This talk follows a computed complex between a small three-helix binder of 82 residues and a DUF6488 family protein from Hydrogenophaga sp. Every structure and every outcome here was computed; none of it was measured in the laboratory.

The target's sequence: MTALPRLLLSLALALGGQAALAHTGNCHFHGKTVASATTVTACADERKASLLQAGKLEASWEAVAAPSVTLGAGPKGEEWRVVYDNPRASDPTKRRLFLFFTPQGNFVAANHSGQ
The starting binder's sequence: SKKVRRIIEFLEKLKNKIEEKLEKGLLISKSEAENLKYIVSILAEIIKDLKEGKYSEDDIKILEKLHKPMKDLLEQVERLDV

Backbone model:
Amino acid sequence: MTALPRLLLSLALALGGQAALAHTGNCHFHGKTVASATTVTACADERKASLLQAGKLEASWEAVAAPSVTLGAGPKGEEWRVVYDNPRASDPTKRRLFLFFTPQGNFVAANHSGQ
Amino acid sequence: SKKVRRIIEFLEKLKNKIEEKLEKGLLISKSEAENLKYIVSILAEIIKDLKEGKYSEDDIKILEKLHKPMKDLLEQVERLDV
Repeated sequence: MTALPRLLLSLALALGGQAALAHTGNCHFHGKTVASATTVTACADERKASLLQAGKLEASWEAVAAPSVTLGAGPKGEEWRVVYDNPRASDPTKRRLFLFFTPQGNFVAANHSGQ
Repeated sequence: SKKVRRIIEFLEKLKNKIEEKLEKGLLISKSEAENLKYIVSILAEIIKDLKEGKYSEDDIKILEKLHKPMKDLLEQVERLDV
């Protein structure tokens, strides 16, 4: 039995989607140069603002500033860890927001767990 | 063959779409994440099955080169909860 029927099923599921064309990237870095903490903080602030605009964060997050920013170990090697604290968040499990970036400053992930 | 090339094109388009959305801060749909998870889960089996048939070695190599980047992308998507 071949795997082609499985992939064809995946194609059918994907037919309703359309690729969004990238127009501009704000915090997209090429090469291997490690970004400064200042650069990463600016990119983290921009990503947080985008999450707010997308409705992924409640409005109280807008006033949250001064994240902690550290370069440390991650699942795929070194990564920047940016942590915002919002004591006003309505869900106690979501009072910290973690953003992760490659050493070069490219976005990796955003979550409330710190994973 | 045309079938394998269509598979490759589909995988590359899905990968590029998800990567582009992540760069822009756009949401990854549930169906996009489920499609990526399903594809990564079966891709090694697909490649094995294609090697047993009369398919282009160049096409199979392209699929093999896609496996790790797509697995890495899935792991990134699974770290998103916002």

The starting design lay against two helices of the target and the strands and loops beside them. From the binder's first helix, I7 and F10 reached L4, L7, L11 and A14 of the target, while E23 hydrogen-bonded to H28. Y38 and I46, on the second helix, covered more of the target's residues 3 to 10. The third helix brought charge: the binder's D72 and E75 formed salt bridges with the target's K76, and the binder's R79 formed one with the target's E79. R79 also packed on P75, F100 and A109. The tail, L80 to V82, ran along F107 to H112. This was the first current lead.

The opening design carried one mutation, E to F at position 23, and the calculation saw essentially no change in binding, so the current lead stood. E23, near the end of the first helix, had hydrogen-bonded to the target's H28 and packed on it. F23 kept the packing, and its backbone now hydrogen-bonded to H28. An aromatic ring can stack on histidine, which may have made up for the lost polar side chain.

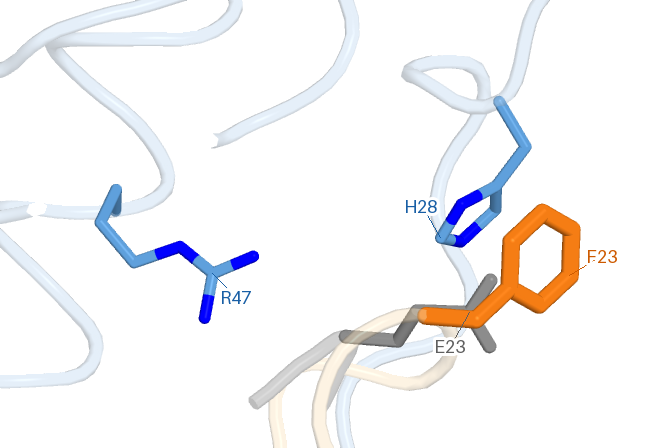
E to F at position 23, with the old side chain gray, the new one orange, and the target's H28 and R47 blue. Each close-up shows one of several predicted models, with close polar atoms joined by dashes; the text goes by what most predictions agree on, which may be fewer bonds.

The second design combined L to V at position 22, K to W at position 24 and N to M at position 35. It was predicted to improve binding and became the current lead. V22 kept its backbone hydrogen bond to the target's R47. K24 had made only slight contact, whereas W24 packed on H28 and hydrogen-bonded through its backbone to T24. On the second helix, M35 now packed on A14. The added nonpolar surface probably helped, but the three changes were not separated.

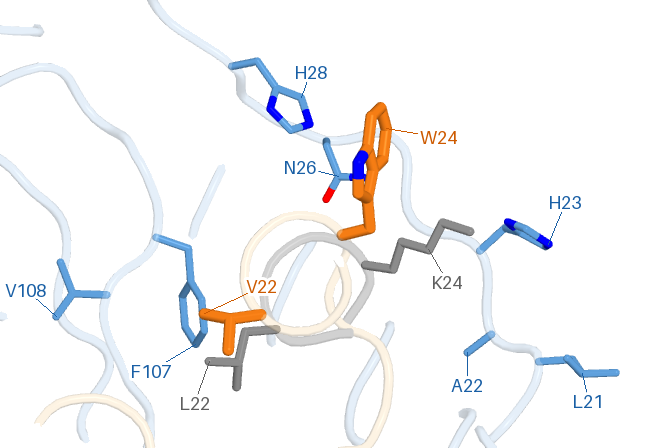
K to W at position 24 and L to V at position 22, near the target's L21, A22, H23, N26, H28, F107 and V108.

Next came L to M at position 27, D to K at position 49 and L to I at position 80, a trio favored by the calculation and carried forward. In the loop after the first helix, M27 packed on A54 as well as K56. On the second helix, D49 gave up a hydrogen bond to the backbone of A3, and K49 found no steady partner in its place. I80, in the tail, still packed on F107 and A109. The complex shifted a little, and no single mutation can claim the gain.

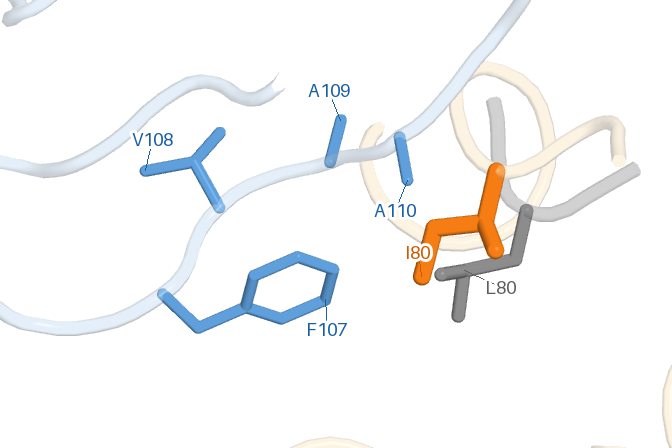
L to I at position 80, with the old binder laid onto the new pose, beside the target's F107, V108, A109 and A110.

Another design changed W to Q at position 24, R to F at position 79 and V to Y at position 82. It was predicted to impair binding severely, and the lead was kept. In the lead, W24 packed on G25 and H28, V82 sat among L51, K56, L57 and A110, and R79 held its salt bridge to the target's E79. The prediction no longer settled on a dependable placement, so new contacts cannot be read. Phenylalanine has no charge to offer E79, a likely part of the problem.

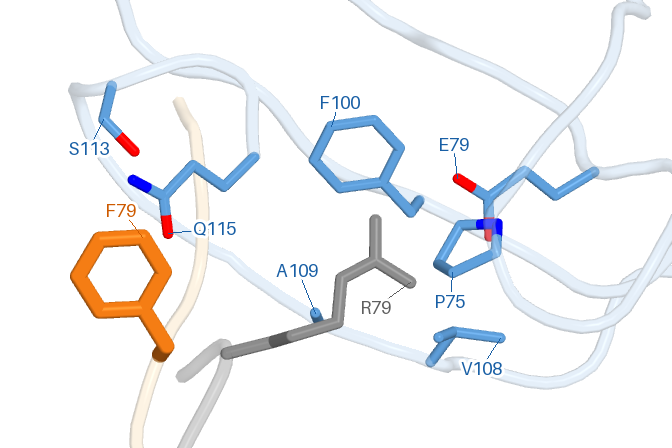
R to F at position 79, laid onto the earlier design's pose, with the target's P75, E79, F100, V108, A109, S113 and Q115.

I to M at position 80 was tested alone, and it was disfavored by the calculation; the lead did not change. M80 still packed on F107 and A109 and even added A110, while V82 picked up N111. The listed contacts therefore do not explain the drop.

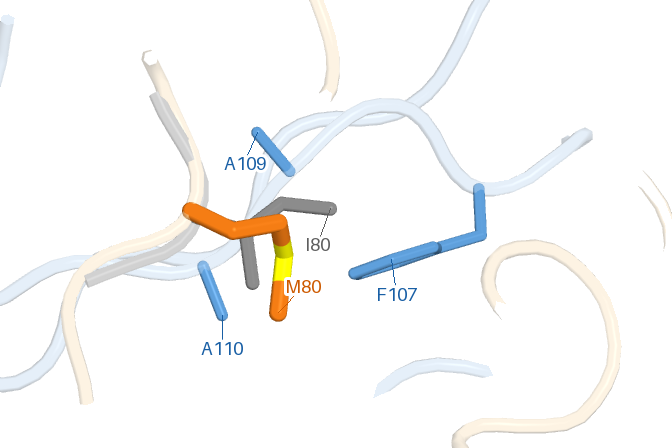
I to M at position 80, with the old binder laid onto the new pose, near the target's F107, A109 and A110.

A further design brought together E to A at position 20, L to K at position 26 and R to K at position 79. Binding was predicted to be far weaker, so the lead remained. Neither E20 nor L26 had a steady target contact, while R79 had several: the salt bridge, packing on P75, F100 and A109, and a side-chain hydrogen bond to the backbone of Q115. Lysine keeps the positive charge but has fewer groups for hydrogen bonding, which may matter here. With no reliable placement, the share of each mutation stays open.

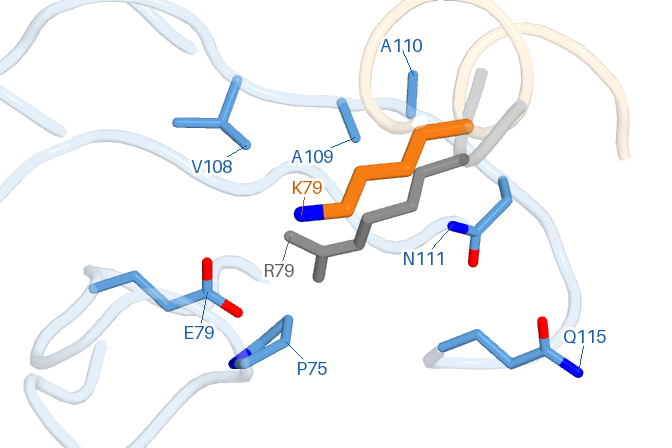
R to K at position 79, laid onto the earlier design's pose, with the target's P75, E79, V108, A109, A110, N111 and Q115.

W to K at position 24, A to V at position 33 and I to L at position 80 formed the seventh design, which was predicted to impair binding and was not adopted. K24 lost the tryptophan's contacts with G25 and H28. Position 33, on the second helix, touched nothing steadily before or after. L80 kept F107 and A109 and gained A110, though R79 no longer packed on A109. Losing the aromatic surface at position 24 is a plausible contributor.

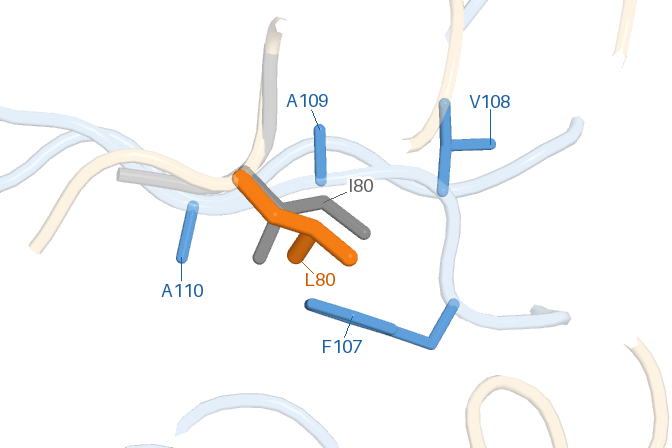
I to L at position 80, with the old binder laid onto the new pose, near the target's F107, V108, A109 and A110.

A close relative paired W to K at position 24 and I to L at position 80 with S to D at position 41. This too was disfavored by the calculation, leaving the lead in place. K24 made only passing contact with R47, a residue of like charge, and L80 again touched F107, A109 and A110. Position 41, on the second helix, had no steady target contact with either residue.

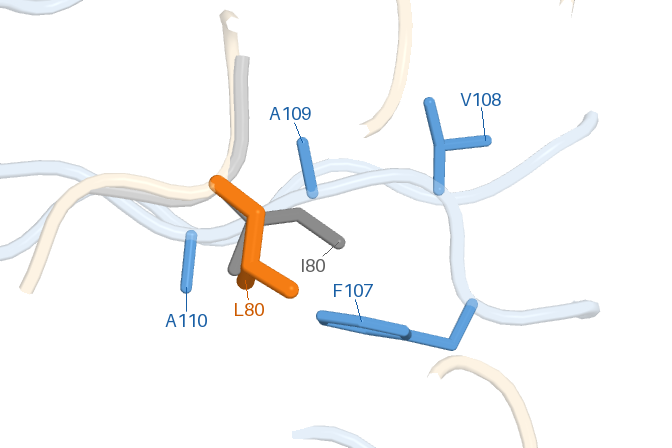
I to L at position 80, with the target's F107, V108, A109 and A110.

The ninth design held E to N at position 23, L to Q at position 26 and D to Y at position 81. The calculation strongly disfavored it, and the lead stayed. E23 had been hydrogen-bonding to H28, and D81 had paired with A110, backbone to backbone. No trustworthy placement emerged. Tyrosine is much bulkier than aspartate, which may be awkward in the tail, but the mutations were never separated.

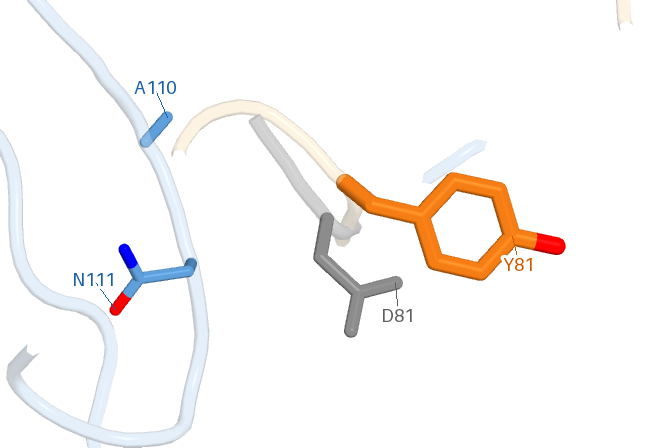
D to Y at position 81, near the target's A110 and N111.

D to N at position 72, I to Y at position 80 and D to E at position 81 were tried together, and predicted binding fell sharply; the lead was retained. D72, on the third helix, had a salt bridge with the target's K76, and asparagine, being neutral, cannot form one. The placement was again unreliable, so the effects of Y80 and E81 cannot be judged.

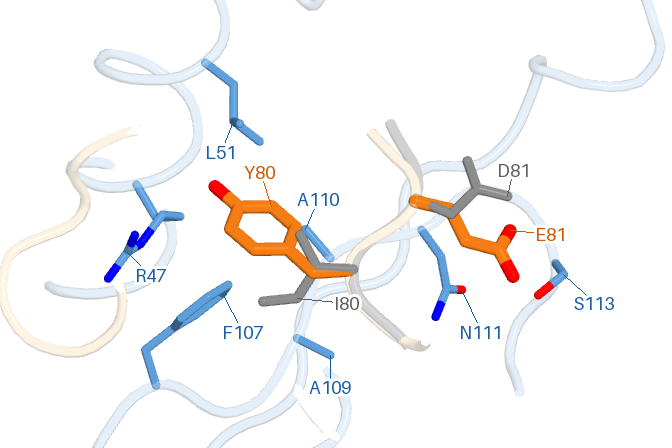
I to Y at position 80 and D to E at position 81, with the target's R47, L51, F107, A109, A110, N111 and S113.

With E to K at position 23, I to S at position 80 and V to I at position 82, the design was predicted to impair binding, and the lead held. K23 still packed on H28 but lost the hydrogen bond. S80 exchanged packing on F107 and A109 for a hydrogen bond to the backbone of A110. I82 kept K56 and A110, gained N111 and H112, and let go of L51 and L57. Small, polar serine offers little to a nonpolar patch, a likely part of the loss.

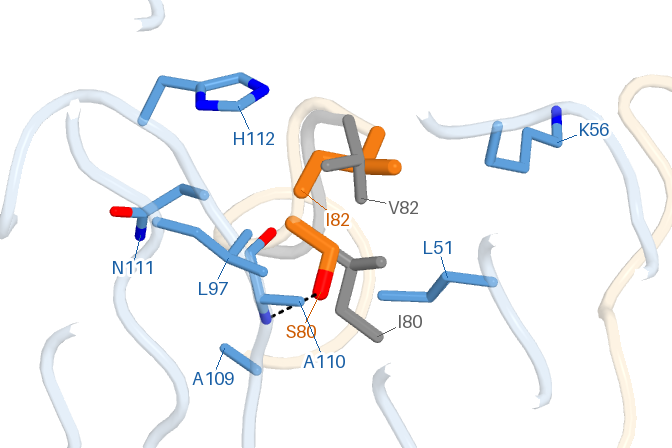
V to I at position 82 and I to S at position 80, with the target's L51, K56, L97, A109, A110, N111 and H112.

Another trio, W to Y at position 24, Q to I at position 76 and I to L at position 80, was predicted to impair binding badly and was set aside. Q76, on the third helix, had hydrogen-bonded to the backbone of V108 and packed on it. Isoleucine's side chain cannot form that hydrogen bond, which may have counted against it. Once more, the prediction gave no firm placement.

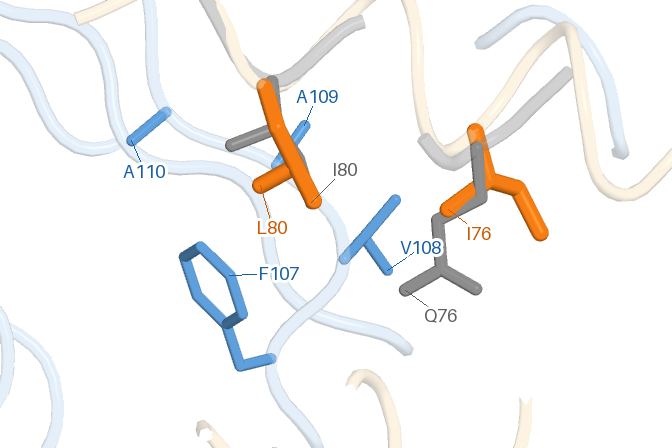
I to L at position 80 and Q to I at position 76, with the target's F107, V108, A109 and A110.

M to L at position 27, E to Q at position 75 and Q to R at position 76 made up a design that was disfavored by the calculation, so the lead carried on. L27 left A54 and K56 for L21. Q75, now neutral, only grazed the target's K76, and R76 lost its steady hold on V108. New packing by I7, F10 and W24 did not make up the difference. Removing the negative charge opposite K76 probably hurt.

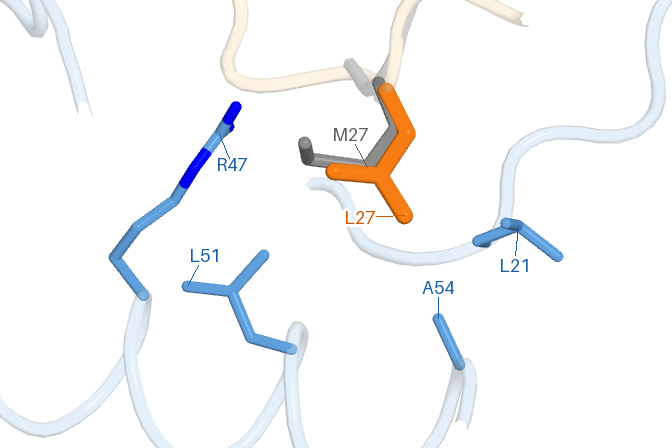
M to L at position 27, with the old binder laid onto the new pose, near the target's L21, R47, L51 and A54.

The fourteenth design joined L to Y at position 26, D to A at position 72 and R to S at position 79. It was predicted to impair binding severely, and the lead was unchanged. Alanine and serine are both uncharged, so the salt bridges to the target's K76 and E79 could not be kept. That fits the result, although no dependable placement was found and Y26 cannot be assessed.

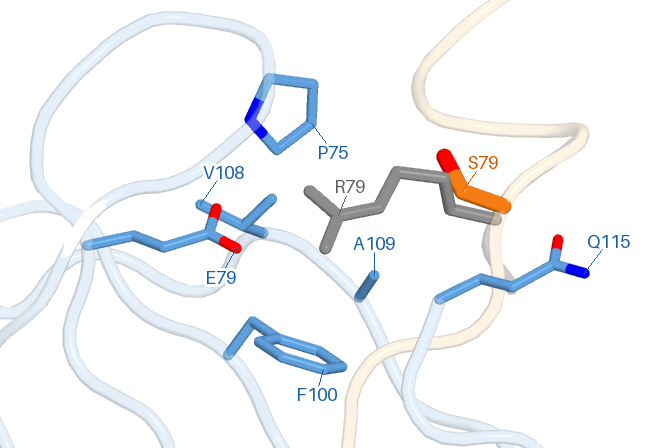
R to S at position 79, laid onto the earlier design's pose, with the target's P75, E79, F100, V108, A109 and Q115.

S to Y at position 29, a lone mutation, was predicted to improve binding by a wide margin and became the current lead. S29, in the loop between the first two helices, had touched nothing steadily. Y29 hydrogen-bonded to the target's E46 and packed on it. As the complex shifted, I28 packed on S50, E32 formed a salt bridge with R47, and W24's backbone hydrogen-bonded to K56. Some contacts from V22 and E23 were lost. Tyrosine's size and its hydroxyl group suit a partner such as E46.

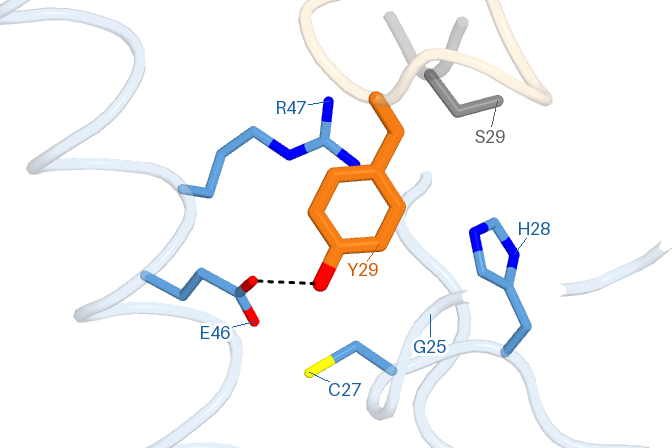
S to Y at position 29, with the old binder laid onto the new pose, near the target's G25, C27, H28, E46 and R47.

K to I at position 49, also made alone, was strongly disfavored by the calculation, and the lead stood. K49 had come to pack on L4, while I49 made no steady contact. The complex shifted again, losing I28's packing on S50, the salt bridge from E32 to R47, and W24's bond to K56. Those distant losses may matter more than the one contact at position 49, but why this mutation set them off is unclear.

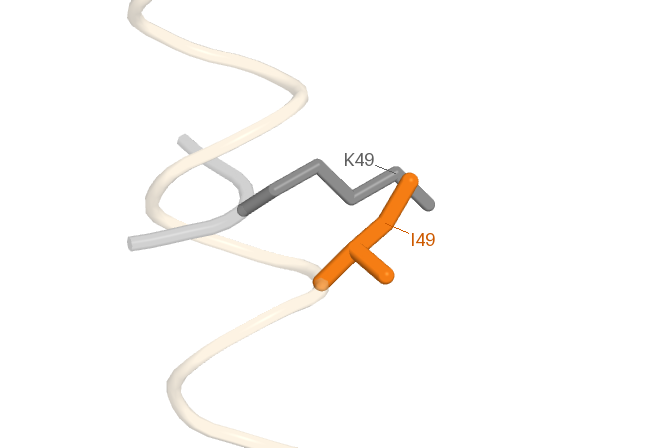
K to I at position 49, with the old binder laid onto the new pose; no target residue is close enough to be drawn.

The best design overall was therefore the one with Y29, predicted to bind far better than the start. It carries V22, W24, M27, Y29, M35, K49 and I80.

The final binder's sequence: SKKVRRIIEFLEKLKNKIEEKVEWGLMIYKSEAEMLKYIVSILAEIIKKLKEGKYSEDDIKILEKLHKPMKDLLEQVERIDV

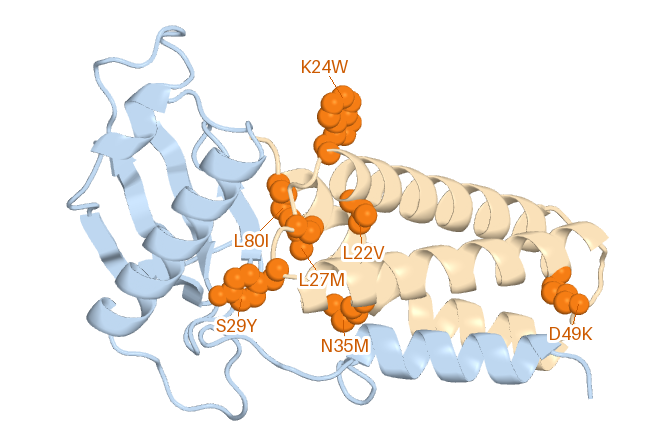
The whole final complex, with the target pale blue, the binder pale orange, and the side chains that differ from the start shown as orange spheres.

So what does this target want from a binder? The predictions favor a nonpolar face on the second and third helices, where I42, I46, L63, L66 and their neighbors cover the target's residues 4 to 15. Those positions were not varied, so their importance is read from contacts alone.

At the end of the third helix, the predictions favor acids at 72 and 75 facing the target's K76, glutamine at 76, and arginine at 79 facing the target's E79. Replacements there always lost ground, but always in company, so the cost of each is uncertain. Lysine at 79 fared no better than the uncharged choices, which hints that charge alone is not enough.

In the tail, isoleucine at 80 is the safest choice: methionine alone was worse, and designs with leucine, serine or tyrosine there also fell short. At 24, tryptophan arrived with a gain, and designs that replaced it with lysine, glutamine or tyrosine all lost, though never in isolation.

The clearest single lessons are tyrosine at 29, beside E46, and lysine rather than isoleucine at 49. The predictions advise against giving up the charges that face K76 and E79, or putting a small polar residue at 80. Whether any of these designs truly binds remains unknown.